# A nanobody against shikimate kinase

The target was shikimate kinase from Flavobacteriales: MIITLIGYMGCGKSTIGKKLSEYFNCKSIDLDEFIISQEKTTIKEIFSEKGEIYFRKKENLYLKKILEKKNFILSLGGGTPAYYNNMDLINDKSLSFYLKMPPIELASRLIHEKDHRPIIAHLKNEEIKEFISRHLYERSFYYEKAQYKITCNQKSIEDICNEIITITKNL

The starting nanobody, numbered sequentially rather than by an antibody scheme: QLQLVESGGGLVQAGGSLRLSCTASGSYSFMGWFRQGPGKEREFVAYIDGSSGSTYYADSVKGRFTISRDNAKNTLYLQMNSLKSEDTAVYYCAALYTVNGIIRSVWGKGTRVTVSS

The predicted pose of the binder on its target:
């Protein structure tokens, strides 16, 4: 069994992934961290030295490899679903969950992290919601391919995890 | 020129039907519908993958709405049946295209649908 978590940056994939891994007594794997370990360099360095096309091709390759394994929670980068046949691979090999969060709530979380997020670091705080809204809508075409959609707005991490656990147990 | 023009909105009684159309001036890989109800965030309704023909629906409209595309006319349709008051919204046509590996979107101006009880 593989549970795959999908969503925009700031939606809580890493925290939810850790909590689910404790419940199911399995590993929690972040695809970006896996890529970093295999390439022995950061995502930022891959982009700057080899470009985004190279990174997305490697991302697709590593996604195929990791989906051959069993019994783990997989967290994707926010862009991963938008490239190649990645969502088809994920839906074929795992239970996929889109963690839906409205732009206003994403913005409130990301304002405190913007210096660590290059894509928004240069934006004024009042510009962040508009940028997130546009960027999220462009990606939502791919996120909505997930098998299950979890509305995360104003829910605790525990409530979100319990919802995922309930869905998974009823299969 | 990248343009999307919606039509077919209007006033309809609950339980009724409407068909929305969206004519595109270019070729796109993904086309879909979003909506924004009074005081709500814009939300996904349905889309169609132009390459595979696969369709995807929000849970709130599944079984009631049907998305389709006529590639010869470059037109996207949304057939809306069994309409409910909560379907009242401005409906936006949207499409995705790629420029130098970067995904971009284009949006129509929207068409208003009002469902009366």

Nothing here was measured in an experiment; every structure and every effect on binding was predicted by a model.

## The first and second binding loops

The first step was Met31Ile, at the end of the binder's first loop: probably a better binder, by prediction. The starting design could not be placed on the target with any certainty, whereas the variant took up a position with Ile31 grazing the target's Phe141. So light a contact hardly explained the gain. This position usually points into the nanobody core, and the stiffer, branched isoleucine may have helped by steadying the surface around it. The variant became the baseline.

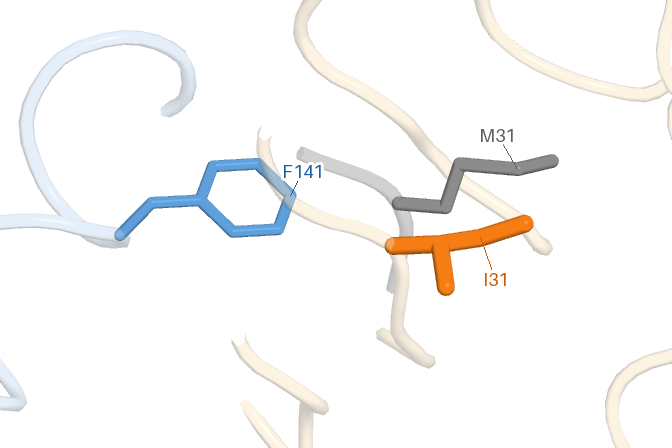
Met31Ile beside the target's Phe141, with the old side chain in gray, the new one in orange and the target in blue. Each close-up shows one of several predicted models, with close polar atoms joined by dashes; only those that persist from model to model count as bonds in the text.

For the Gly50Trp variant, altered in the second loop, the interface was predicted to bind much as before. Neither the glycine nor the tryptophan made lasting contact with the target. A large aromatic ring can bury a good deal of surface, but only if a partner lies within reach, and here apparently none did. The baseline kept Gly50.

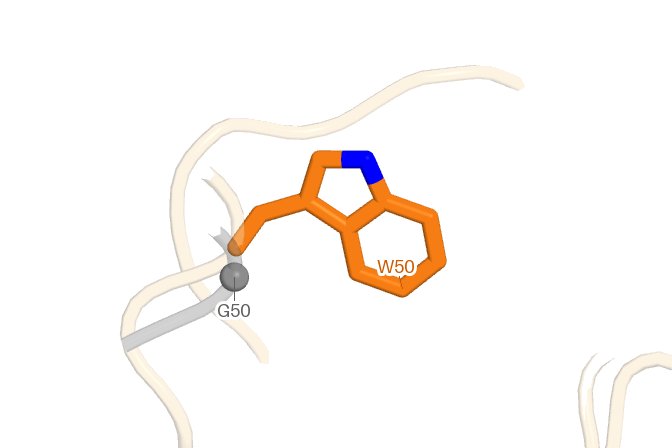
Gly50Trp, with no target residue near enough to be drawn.

## The base of the third loop

The predicted grip of the Leu96Lys variant on the target loosened greatly. In the baseline, Leu96, near the start of the third loop, rested against the target's Glu138, Phe141 and Tyr142. With lysine there, the model found no reliable arrangement for the complex. A salt bridge to Glu138 might have seemed possible, but the leucine also lay against aromatic rings, and the likely cost was that of burying a charge where a nonpolar side chain had fitted. The swap was dropped.

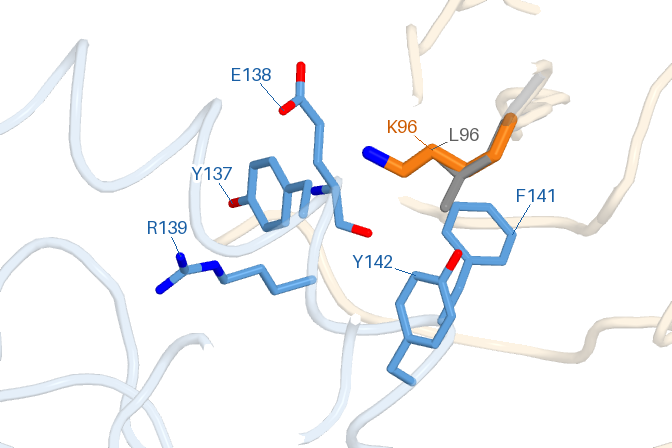
Leu96Lys laid onto the earlier design's pose, with the target's Tyr137, Glu138, Arg139, Phe141 and Tyr142.

Next came Ser105Thr, toward the other end of the same loop: probably a much worse binder, according to the model. Ser105 had lain against the target's Glu138 and formed a hydrogen bond with it, while the threonine variant had no well-defined binding position. Threonine keeps the hydroxyl but adds a methyl group close to the backbone. That branch may have crowded the site or turned the hydroxyl away from its partner. The baseline was unchanged.

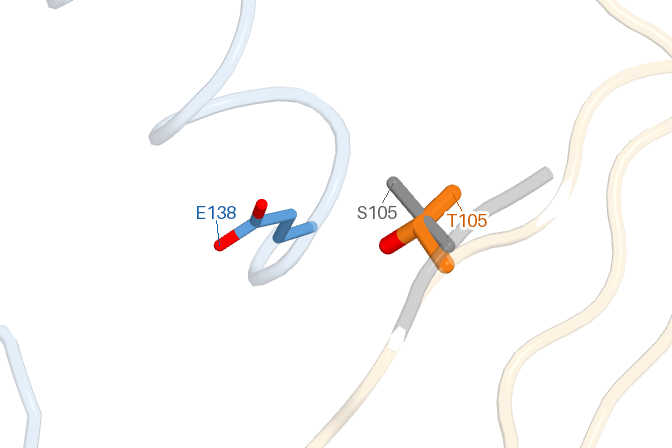
Ser105Thr beside the target's Glu138.

For the Ser105Met variant, the interface was predicted to bind far better. Methionine gave up the hydrogen bond but still touched the target's Glu138, and it reached on to Tyr137 and Phe141. Elsewhere, the binder's Glu41 gained a hydrogen bond to the backbone of the target's Ile104.

Taken together, the swaps at position 105 suggested that shape and reach mattered more than the hydroxyl. Methionine, like serine, is unbranched near the backbone, and its flexible, sulfur-containing chain sits well against aromatic rings. Met105 joined Ile31 in the baseline.

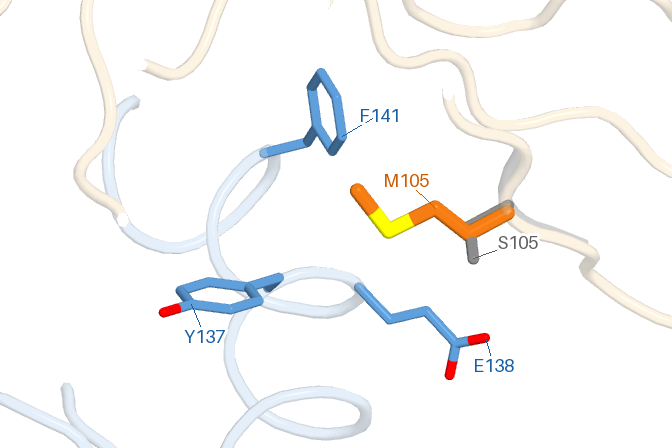
Ser105Met with the target's Tyr137, Glu138 and Phe141.

The modelled grip of the Ala94Ile variant loosened sharply. Ala94, on the strand leading into the third loop, had only brushed the target's Phe141. Isoleucine made fuller contact with that ring, but the binder shifted on the target, and its Phe34 and Met105 both lost their hold on Phe141. The larger side chain seemed to act as a wedge, gaining its own contact at the expense of its neighbors. Alanine was retained.

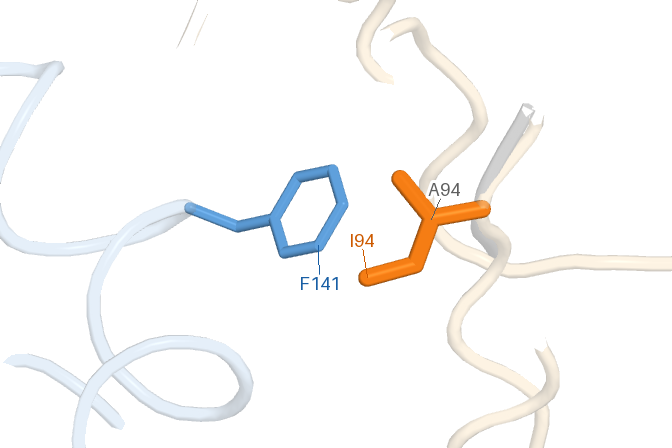
Ala94Ile beside the target's Phe141.

The following step was Leu96Tyr: a much worse binder, in the prediction. Where leucine had fitted against the target's Glu138, Phe141 and Tyr142, tyrosine left the complex without a dependable geometry. An aromatic patch does not necessarily have room for another ring. Read alongside the lysine result, this suggested a site suited to a nonpolar side chain of moderate size. Leu96 stayed.

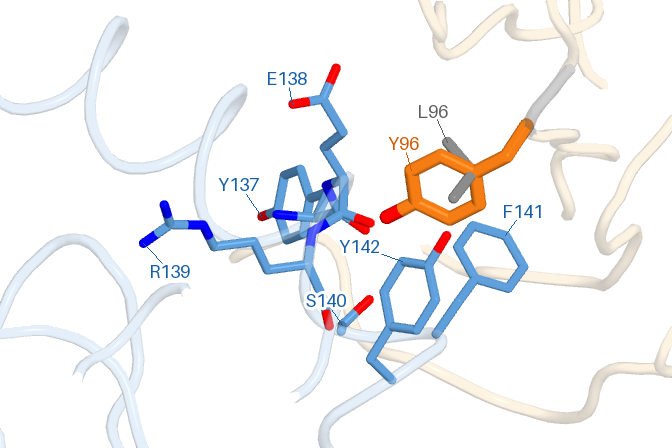
Leu96Tyr laid onto the earlier design's pose, with the target's residues from Tyr137 through Tyr142.

## The surface facing the target's Phe141 and Lys145

For the Phe30Lys variant, changed in the first loop, the interface was computed to bind better. Phe30 had lain against the target's Phe141, Tyr142 and Lys145. Lysine kept the contacts with the rings, presumably through the hydrocarbon part of its chain, but no longer leaned on Lys145. The binder's Asp49 also lost its salt bridge to Lys145.

These losses did not account for the improvement. They did suggest that lysine could lie along the rings from this position, perhaps with its charged tip in water, as it apparently could not from position 96. Lys30 was carried forward.

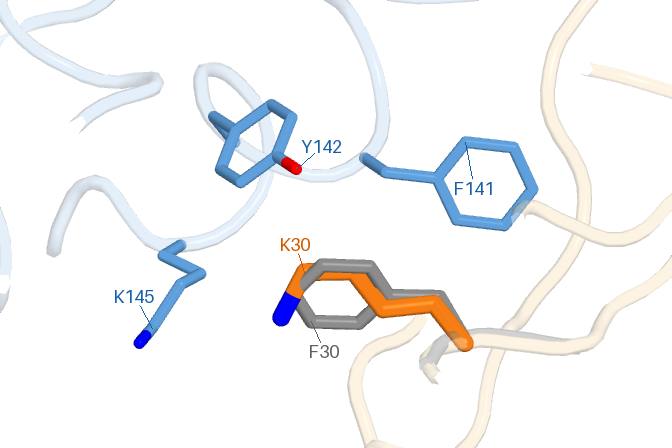
Phe30Lys with the target's Phe141, Tyr142 and Lys145.

The grip of the Tyr47Arg variant was predicted to loosen greatly. Tyr47, on the strand just before the second loop, had pressed against the target's Phe141 and formed a hydrogen bond to its backbone. With arginine, the binder could no longer be placed reliably. Arginine can also donate hydrogen bonds, but its long, positive side chain may have been hard to accommodate near the target's Lys145 and the binder's newly acquired Lys30. The swap was not kept.

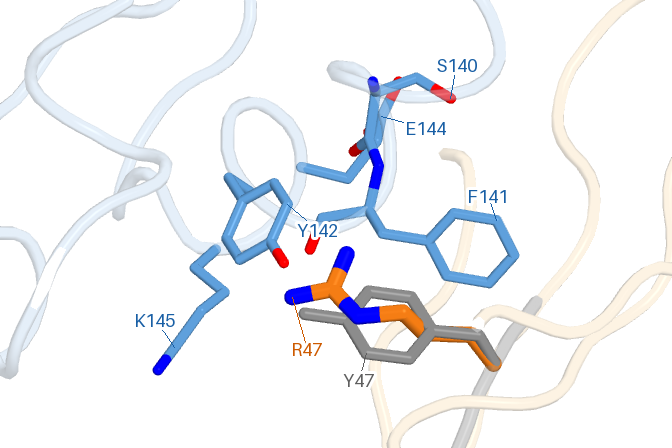
Tyr47Arg laid onto the earlier design's pose, with the target's Ser140, Phe141, Tyr142, Glu144 and Lys145.

At the same position came Tyr47Gly: probably a better binder, as modelled. Glycine itself made no persistent contact, but other binder residues gained some. Tyr56 now formed a hydrogen bond to the backbone of the target's Phe141, as Tyr47 had done. Phe44 met the target's Ser140, and Asp49 recovered its salt bridge with the target's Lys145.

Removing the ring plausibly let the surrounding surface settle against the target, which a bulky, charged arginine would not have allowed. A residue with good contacts of its own could thus still have been in the way. Gly47 entered the baseline.

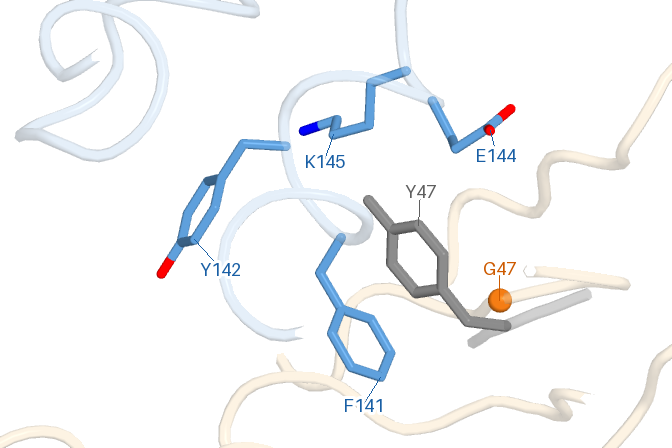
Tyr47Gly with the target's Phe141, Tyr142, Glu144 and Lys145.

## Along the three loops

For the Gly101Tyr variant, the interface was predicted to bind about as well as the baseline's. Position 101 lay in the middle of the third loop, and neither residue engaged the target in a sustained way. The contacts of this loop seemed to come from its base, leaving an added ring here with little to do. Gly101 remained.

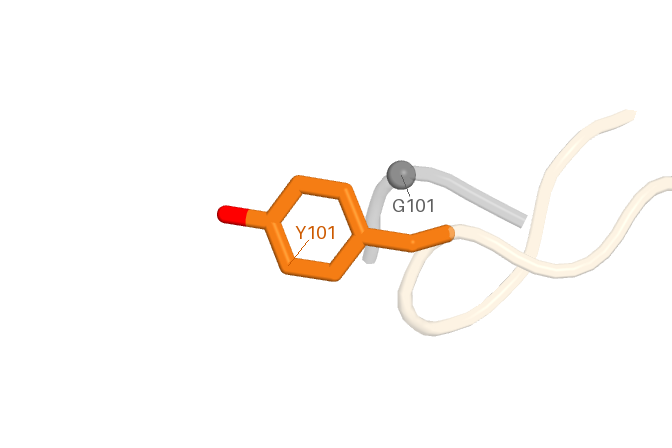
Gly101Tyr, with no target residue close enough to appear.

The computed grip of the Thr98Ser variant neither tightened nor loosened appreciably. This swap removed a methyl group from the third loop, at a position with no stable target contact before or after. The same small difference between serine and threonine had mattered greatly at position 105, probably because that residue lay directly against the target. The baseline kept Thr98.

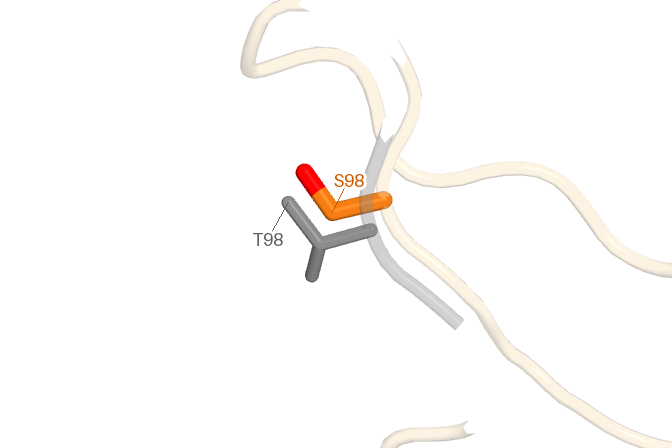
Thr98Ser, with no target residue within drawing range.

In the first loop the swap was Tyr28Val: probably a neutral change, by prediction. Neither tyrosine nor valine held a contact with the target. Elsewhere, the binder's Met105 lost its contact with the target's Phe141, without an evident penalty. The swap was not adopted.

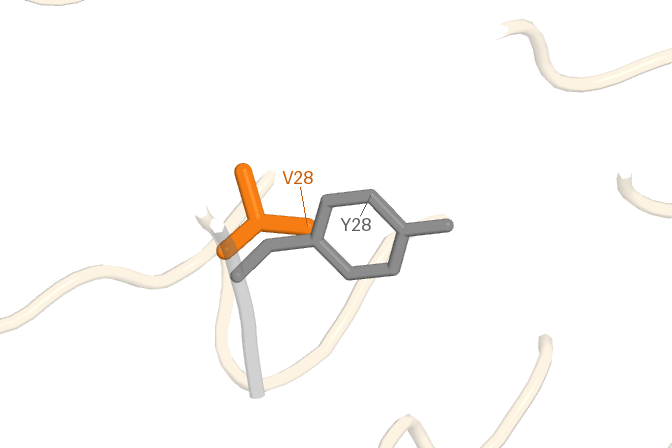
Tyr28Val, with no target residue near enough to be shown.

For the Ser52Gly variant, the modelled interface bound essentially no differently. This second-loop position had no regular partner on the target with either residue. Once again the binder's Met105 slipped off the target's Phe141, which suggested that the benefit of methionine did not rest on that contact alone. Ser52 was retained.

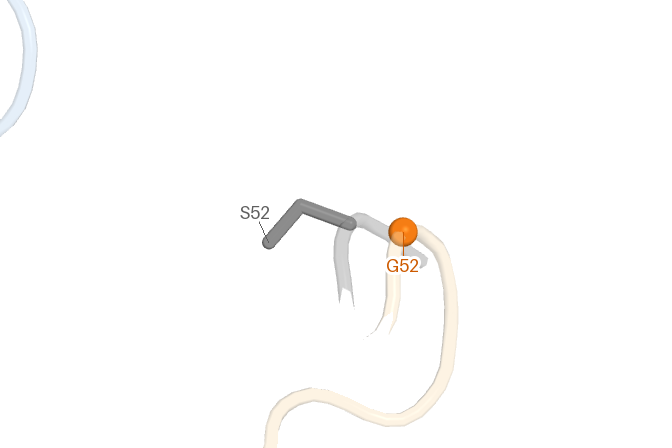
Ser52Gly, with no target residue close enough to be drawn.

## The strands flanking the loops

The predicted grip of the Ala95Asp variant loosened a great deal. Ala95, at the entrance to the third loop, had made glancing contact with the target's Phe141, and aspartate made none that lasted. So small a loss was unlikely to explain so large an effect. More plausibly, a carboxylate was poorly tolerated in a sheltered position directly beside the binder's Leu96. The baseline kept alanine.

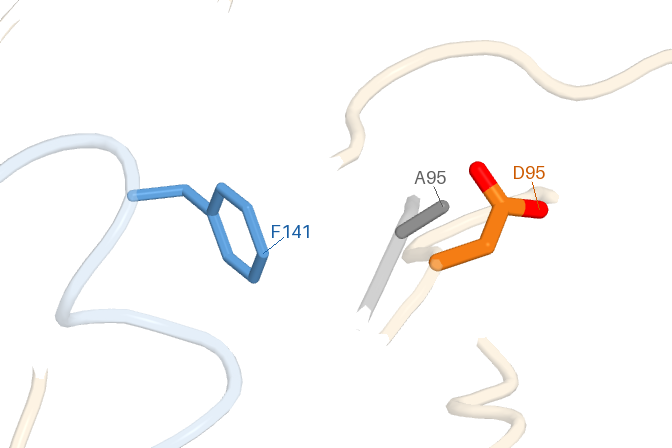
Ala95Asp beside the target's Phe141.

On the strand after the second loop came Tyr56Glu: probably a far worse binder, in the model. Tyr56 had lain against the target's Phe141, Glu144 and Lys145 while forming a hydrogen bond to the Phe141 backbone. Glutamate preserved none of this and found no lasting partner, not even the oppositely charged Lys145. It lacked the breadth and reach of the ring, and it may also have been repelled by Glu144. Tyr56 stayed.

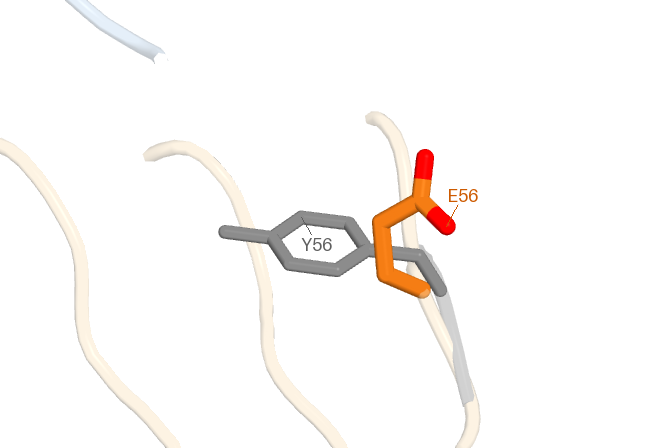
Tyr56Glu, with the old binder laid onto the new pose and no target residue near enough to be drawn.

## The interface as a whole

The best design carried Phe30Lys, Met31Ile, Tyr47Gly and Ser105Met. It was predicted to bind far better than the starting nanobody, and its interface was modelled with confidence.

Its sequence was: QLQLVESGGGLVQAGGSLRLSCTASGSYSKIGWFRQGPGKEREFVAGIDGSSGSTYYADSVKGRFTISRDNAKNTLYLQMNSLKSEDTAVYYCAALYTVNGIIRMVWGKGTRVTVSS

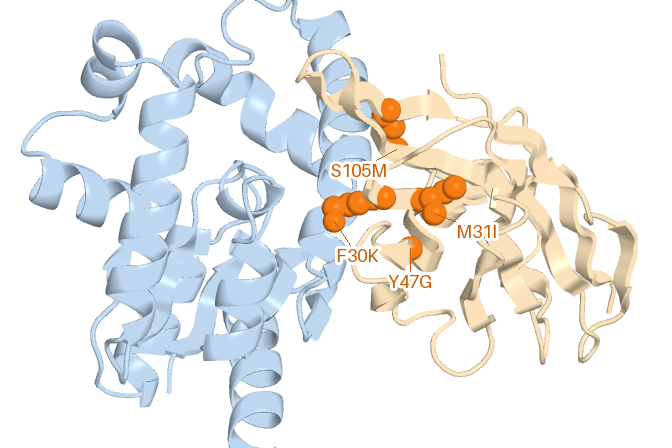
The whole final complex, with the target in pale blue, the binder in pale orange and the side chains that differ from the start as orange spheres.

The predictions favored a binder that covered the helical stretch of the target from Tyr137 to Lys145, centered on Phe141, with well-fitted nonpolar and aromatic side chains. On the binder, this meant a medium-sized aliphatic residue at 96, a long, unbranched one such as methionine at 105, and a tyrosine at 56 supplying both a ring and a hydrogen bond. Position 30 was better served by lysine than by phenylalanine, and position 31 by isoleucine than by methionine. The binder's Phe34, Phe44 and Trp107 completed the cover, although no swap tested them.

Polar contacts, also untested, lay around this center. The binder's Glu41 paired with the target's Lys129 and bonded to the backbone of its Ile104, while the binder's Asp49 paired with Lys145. The backbones of the binder's Arg42 and Tyr57 formed hydrogen bonds to the target's Tyr137 and Lys149, respectively.

The predictions also favored leaving room, with glycine at 47 and alanine at 94 and 95. They went against the charges tried at 47, 56, 95 and 96, extra bulk at 94 or 96, and a branch near the backbone at 105. They were indifferent to the swaps at 28, 50, 52, 98 and 101, where the binder had no lasting contact with the target.